The target is a KH domain-containing protein from Actinomycetota.

Target sequence: MTDTTREQVDEVLDLVAEFMEETLDALDVDPDTEMDLRYDDGSIWGELDGDEDDIALLIGRRGQTLDAIQYLLNAVVQSSLEHPVHVQLDAQGYRKRRARQLEKDADRAVAEVARTGRRIELEPMTSSERKVIHQYLKDVPDIQTVSSGREPNRRLAVEPRQD

Starting binder sequence: SYLPRLFVKKLIDALVKLVELNQGTEAVGDAAKAASGGELDDKIDDMVDKTQNNYMADFKEEADRIVAEYKAA

Modelled complex:
């Protein structure tokens, strides 16, 4: 691994912090909103914390706003620095909670399919979330998962395995 | 400042547009003021997208265009 110098890390952290300050201001979010930034193994990890209403705004439905902010951070870092790093952004642990909720919904769907033999559709979720749930259920016997519909309402369904 | 002001403004304007669309104009009354705790996730789940458009795809396309213009300058 090429050594990322302290100066290079500091440059990325300052860039991320600057962009985030502009973002919070533009969204009319409380400037006292906390942003914890750390560098670890080639990535910047950011965690937002603050007023619940502001955090809900920053996350957005199905985390779309949080994903958009992360997308812009990565675009800015990778286009502005010769040795860019990847940025991972979360707010009050939302990404882990979202994954657990989806897994719980999947478990309930599996139990219902086992009970009734009938297909159960899960709520709409992102393509990355559908992949996580598909993988989560891959070893469950006698069921399969199938995606259907069009974004942003594309759904994963749990149904009896056909073979 | 590490970034040209115009470049940052264009990206942030694209984000603000997405946020306004993502919240919907429904403005679920005072839903955004619900109490703390597990209610944060409830607020997020109660937000409504007024259309079935893929706003995220449109946003990414616009952001990519802005970045491409910046790199070409």
């Amino acid at each position: 691994m090429t050594d990322t110098t302290r100066e290079q890390v500091d440059e990325v952290l300052d860039l991320v912090a600057e962009f985030m300050e502009e973002t919070l201001d533009a969204l009319d979010v409380d400037p006292d909103t906390e942003m914890d930034l750390r560098y670890d193994d080639g990535s910047i990890w950011g965690e937002l914390d603050g007023d619940e209403d502001d955090i809900a705004l920053l996350i957005g439905r199905r985390g779309q706003t949080l994903d958009a902010i992360q997308y812009l951070l990565n675009a800015v870092v990778q286009s502005s620095l010769e040795h860019p790093v990847h940025v991972q952004l979360d707010a009050q642990g939302y990404r882990k909670r979202r994954a657990r909720q989806l897994e719980k919904d999947a478990d309930r769907a599996v139990a219902e399919v086992a009970r009734t033999g009938r297909r159960i559709e899960l709520e709409p979720m992102t393509s990355s979330e559908r992949k996580v749930i598909h993988q989560y259920l891959k070893d469950v016997p006698d069921i399969q998962t199938v995606s259907s519909g069009r974004e942003p309402n594309r759904r994963l369904a749990v149904e009896p395995r056909q073979d | 400042s590490y970034l040209p002001r115009l470049f940052v403004k264009k990206l942030i304007d694209a984000l603000v547009k997405l946020v306004e669309l993502n919240q919907g104009t429904e403005a679920v009354g005072d839903a955004a003021k619900a109490a703390s705790g597990g209610e944060l996730d409830d607020k997020i789940d109660d937000m409504v997208d007024k259309t079935q458009n893929n706003y995220m795809a449109d946003f990414k396309e616009e952001a990519d265009r802005i970045v491409a213009e910046y790199k070409a300058a």

All structures and binding outcomes here are computed predictions, not assay measurements.

In the starting binder, the first reference, Leu11 (helix 1) lies against target Phe19 and Leu72, and Lys60 (helix 2) against target Tyr71. Should I expect L11F with K60V to boost binding?

Result: No, expect a large decline. Binder Phe11 adds target Val76 and Val60 keeps Tyr71, but binder Leu3 loses target Leu15. The bulkier ring may crowd this hydrophobic patch, though either substitution could be responsible.

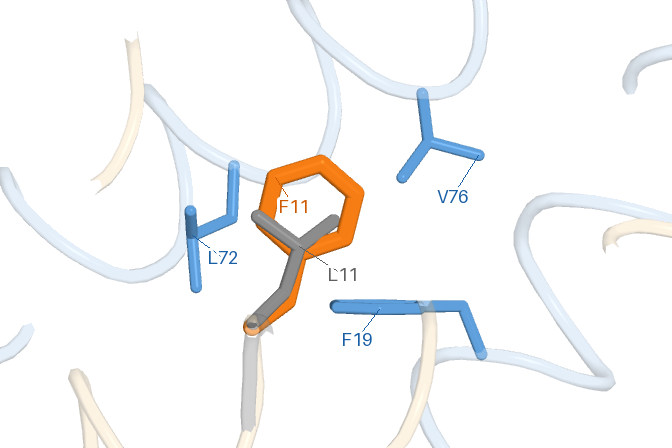
L11F beside target Phe19, Leu72 and Val76, with the old side chain gray, the new one orange and target residues blue. Throughout, dashed lines are the polar contacts of just the one model drawn; a bond that most other predictions lack is treated as absent in the text.

Binder Ile12 meets target Phe19 and Glu22, while Ala32 and loop residue Gly37 make no steady contact. Do I12W, A32L and G37P weaken predicted binding?

Result: Yes, greatly. The binder cannot be placed reliably. Tryptophan may be too large, or proline may distort the loop.

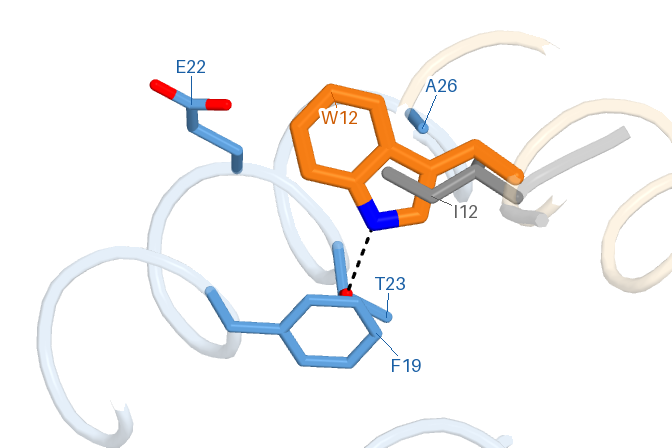
I12W with target Phe19, Glu22, Thr23 and Ala26.

In binder helix 2, Asn53 grazes target Pro152, and Phe59 covers target Ala68, Tyr71 and Leu72. Do N53V and F59L help or hurt?

Result: They hurt predicted binding badly. Binder Val53 settles against Pro152, but Leu59 retains only Ala68, suggesting that leucine is too small to replace the ring.

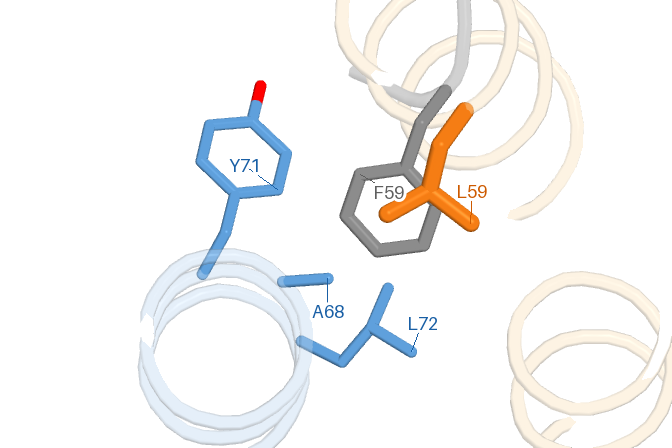
F59L with target Ala68, Tyr71 and Leu72.

Besides Ile12 and Phe59, the binder uses Met47, which touches target Gly60 and Arg61 and makes a backbone hydrogen bond with the latter. Is the I12V, M47R, F59K variant going to bind worse?

Result: Yes, far worse in the prediction, with no dependable placement. Lysine probably suits the hydrophobic patch poorly, and binder Arg47 may repel target Arg61.

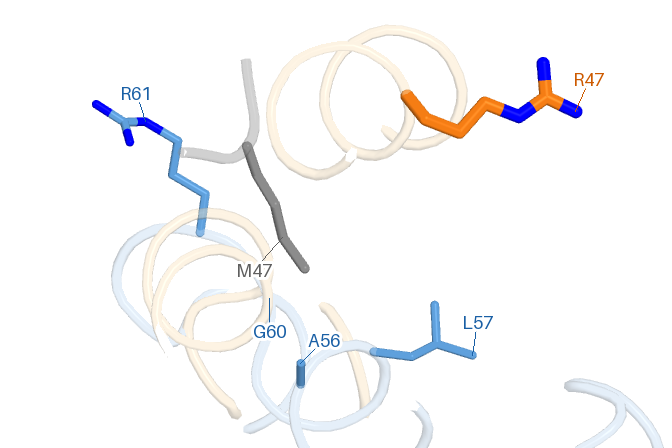
M47R, laid onto the reference pose, with target Ala56, Leu57, Gly60 and Arg61.

Binder Leu11 rests on target Phe19 and Leu72, binder Val19 on Leu27, and binder Asn53 near Pro152. Could you tell me whether L11V, V19A and N53Y are likely to hurt the interaction?

Result: Yes, they likely hurt it severely. The model finds no convincing arrangement, perhaps because shrinking two hydrophobic side chains loosens the hold of helix 1.

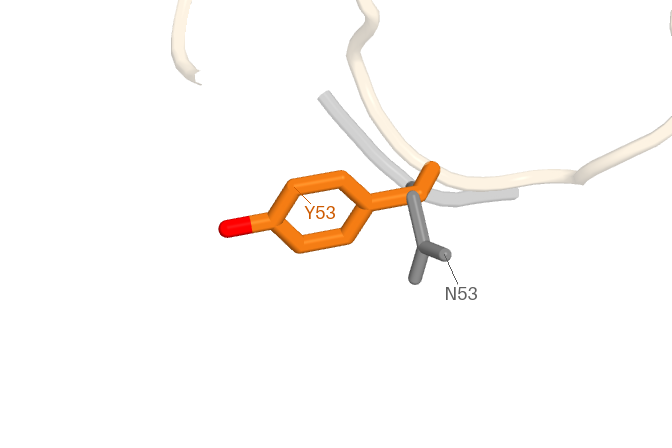
N53Y, with no target residue close enough to draw.

Binder Val16 touches target Ala26. In binder helix 2, Leu40 meets target Ile55, Ala56 and Gln92, and Ile44 meets Ile59 and Tyr94. Should I expect V16F, L40N and I44M to boost binding?

Result: Yes, a large boost is likely, and this variant becomes the reference. Binder Phe16 only brushes Ala26 and Leu27, while Asn40 and Met44 lose steady contact. However, binder Asp49 gains target Arg62 and Pro124, and binder Asn53 hydrogen-bonds to target Gln64. Helix 2 may sit better once its first turns let go, but no single substitution can be credited.

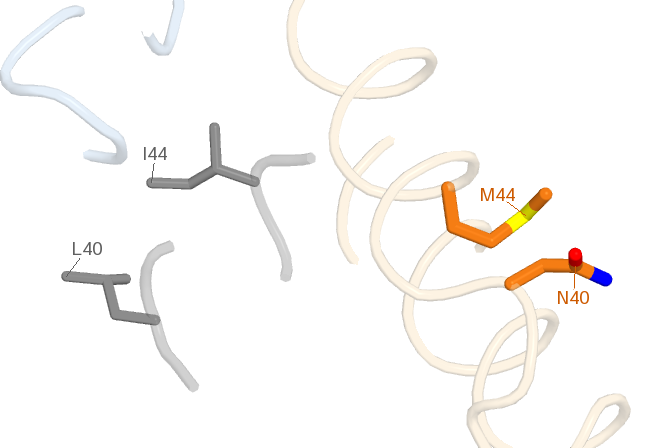
L40N and I44M, with the earlier binder laid onto the variant's pose and no target residue close enough to draw.

Binder Ile12 meets target Phe19 and Glu22, while binder Asn54 and Asp64 hydrogen-bond to target Asn153 and Tyr71, respectively. Do I12Y, N54S and D64S weaken predicted binding?

Result: Yes, sharply. Binder Tyr12 adds Thr23 and hydrogen-bonds to Glu22 and the Phe19 backbone, and Ser64 still bonds to Tyr71. Losses may outweigh this: binder Ser54 gives up Asn153, and Tyr2 and Leu3 lose target Asp14 and Leu15.

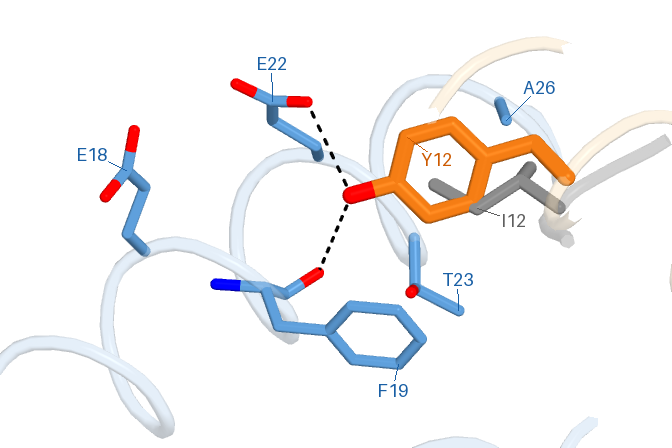
I12Y with target Glu18, Phe19, Glu22, Thr23 and Ala26.

Binder Asp46 forms a salt bridge with target Arg155, and Ile12 and Asp64 have the contacts just described. Do I12H, D46Y and D64F help or hurt?

Result: Neither, according to the prediction. Binder His12 adds Ala26 and a hydrogen bond to Thr23, Tyr46 leans on Arg155, and Phe64 only skims Tyr71. The new contacts may offset the lost polar ones.

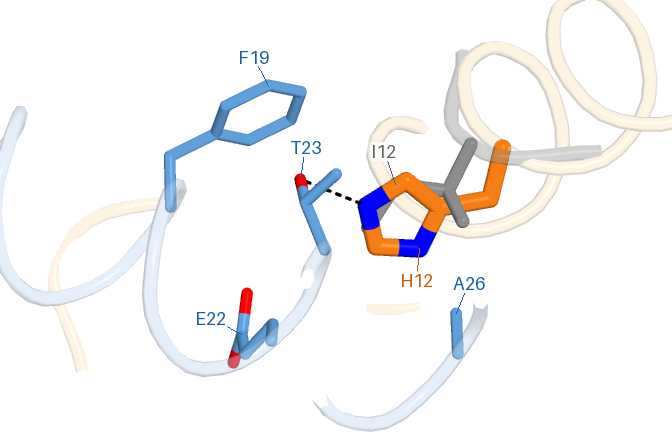
I12H with target Phe19, Glu22, Thr23 and Ala26.

Near the binder's N terminus, Leu3 touches target Leu15 and Val76; binder Lys60 lies along Tyr71. Is the L3M, K60V variant going to bind worse?

Result: Yes, it is predicted to be much worse. Binder Met3 adds Glu18 and Phe19, but the salt bridge from binder Asp45 to target Arg61 disappears. Both K60V variants fare badly, so valine, a poor helix former, is a suspect despite still touching Tyr71.

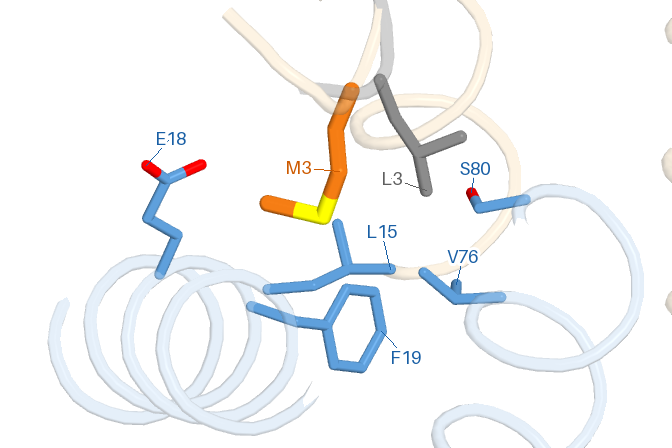
L3M with target Leu15, Glu18, Phe19, Val76 and Ser80.

In binder helix 2, Ala57 touches target Pro152 and Lys71 touches target Ser79. Are A57V and K71G likely to hurt the interaction?

Result: No, it probably stays about the same. Binder Val57 keeps Pro152, while Gly71 loses contact and Asn54 loses its bond to target Asn153. Neither lost contact seems essential.

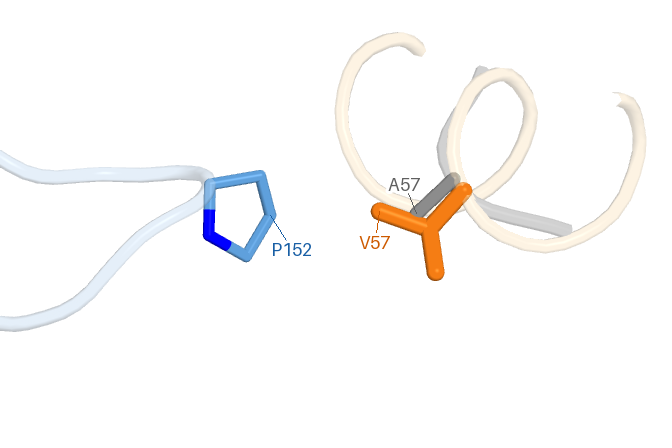
A57V with target Pro152.

Binder Phe7 grazes target Ser79, Leu11 meets Phe19 and Leu72, and Asn54 bonds to Asn153. Should I expect F7Q, L11V and N54L to boost binding?

Result: No, expect a steep decline. The binder shifts: Gln7 has no steady partner, Val11 scarcely reaches Leu72, and Leu54 only brushes Pro152. Binder Val8 and Leu15 also lose target Phe19 and Leu72, respectively, suggesting that helix 1 loses its hydrophobic seat.

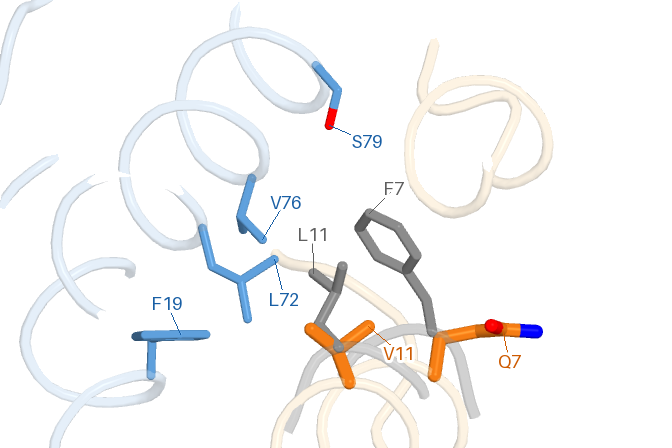
L11V and F7Q with target Phe19, Leu72, Val76 and Ser79.

Binder Pro4, early in helix 1, has no steady contact, and Val67, late in helix 2, just reaches target Ala75 and Ser79. Do P4F and V67Q weaken predicted binding?

Result: No, they strengthen it, and this variant becomes the reference. Binder Phe4 covers target Leu15 and Val76, while Leu3 leaves Leu15. Binder Gln67 hydrogen-bonds to Ser79 and the Ala75 backbone. Both larger side chains plausibly help by reaching underused surface.

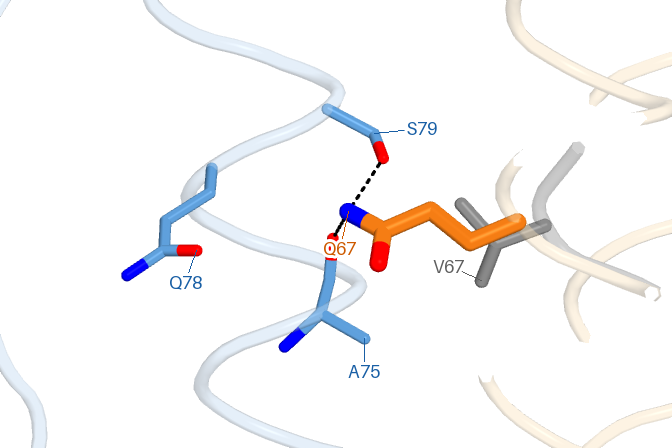
V67Q with target Ala75, Gln78 and Ser79.

Binder Leu11 meets target Phe19 and Leu72, Asp45 pairs with target Arg61, and Ala63 faces target Tyr71. Do L11I, D45E and A63F help or hurt?

Result: They are predicted to hurt greatly, leaving the binder's position uncertain. Isoleucine's branching may fit poorly, or phenylalanine may crowd Tyr71.

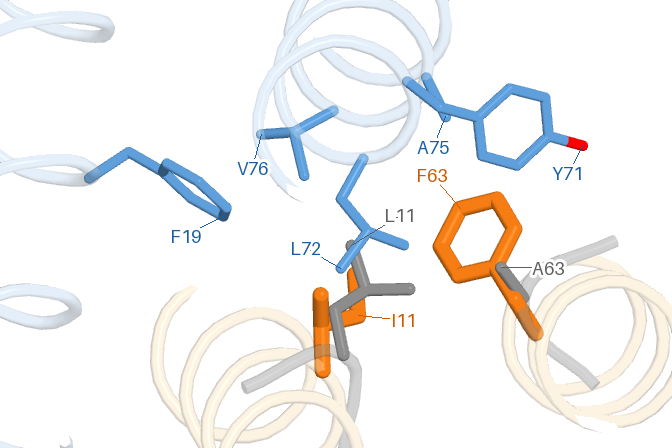
L11I and A63F with target Phe19, Tyr71, Leu72, Ala75 and Val76.

Binder Ile12 touches target Phe19 and Glu22, Lys50 touches Asn153, and Lys60 touches Tyr71. Is the I12L, K50D, K60M variant going to bind worse?

Result: Yes, the prediction is worse. All three positions keep their partners, and binder Leu12 adds Thr23 and Ala26. However, binder Leu11 loses target Phe19 and Val48 loses target Arg61, which may explain the decline.

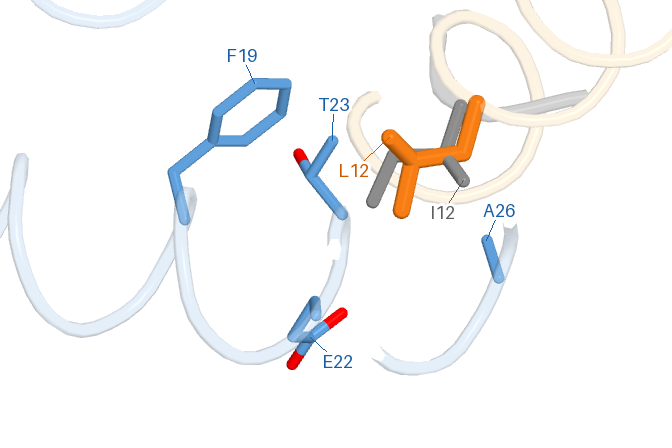
I12L with target Phe19, Glu22, Thr23 and Ala26.

Binder Asn22 brushes target Gln64, Phe59 now covers Ala68 and Leu72, and Asp64 bonds to Tyr71. Could you tell me whether N22Q, F59Y and D64A are likely to hurt the interaction?

Result: Yes, they likely do. Binder Gln22 hydrogen-bonds to Gln64 and Tyr59 to the Ala68 backbone, but Tyr59 loses Leu72, Ala64 loses Tyr71, and Leu11 loses Phe19. The new bonds apparently do not repay those losses.

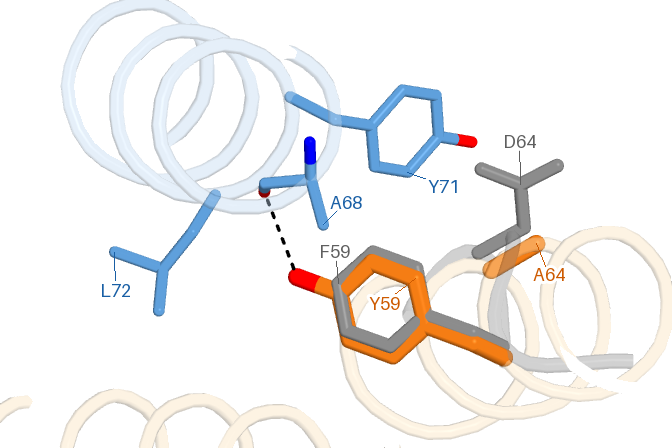
F59Y and D64A with target Ala68, Tyr71 and Leu72.

Binder Val8 rests on target Phe19, and Gln67 bonds to target Ala75 and Ser79. Should I expect V8L and Q67Y to boost binding?

Result: No, expect little change. Binder Leu8 gains target Val76 as Phe4 and Phe7 lose it, and Tyr67 trades hydrogen bonds for contact with Ala75, Gln78 and Ser79. These exchanges seem to cancel.

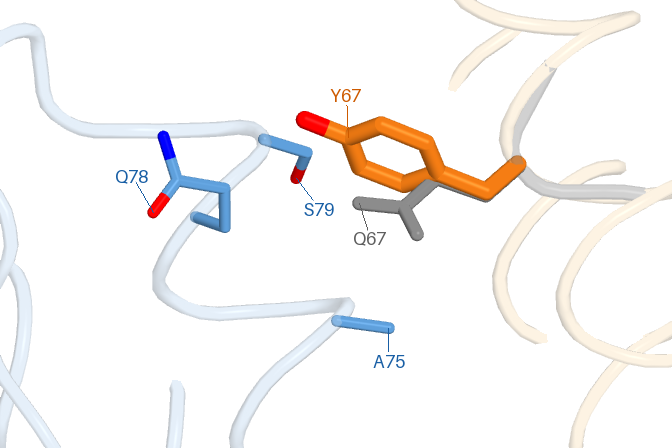
Q67Y with target Ala75, Gln78 and Ser79.

The best design carries P4F, V16F, L40N, I44M and V67Q, and is predicted to bind far better than the start.

Final binder sequence: SYLFRLFVKKLIDALFKLVELNQGTEAVGDAAKAASGGENDDKMDDMVDKTQNNYMADFKEEADRIQAEYKAA

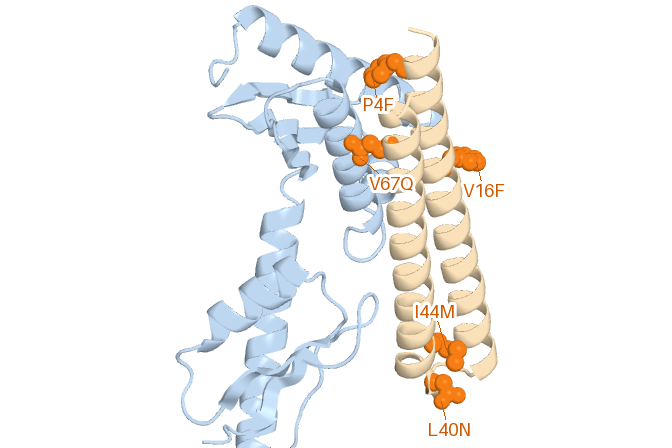
The final complex, with the target pale blue, the binder pale orange and side chains that differ from the start as orange spheres.

The predictions favor hydrophobic side chains over target Leu15, Phe19, Ala68, Leu72 and Val76, supplied by binder Phe4, Phe7, Val8, Leu11, Ile12, Leu15 and Phe59. They favor polar partners elsewhere: binder Arg5 for target Glu18 and Glu22; aspartates at binder positions 45, 46 and 49 for the target's arginines; and binder Asn53, Asp64 and Gln67 for hydrogen bonds to target Gln64, Tyr71 and Ser79, respectively. Binder positions 40 and 44 need no target contact, and 46, 57, 67 and 71 appear to tolerate some change.

The predictions argue against replacing binder Leu11, Phe59 or Lys60. Every variant that does so fares worse, although each also carries other substitutions. They also discourage adding contacts at the expense of the hydrophobic ones around target Phe19 and Leu72.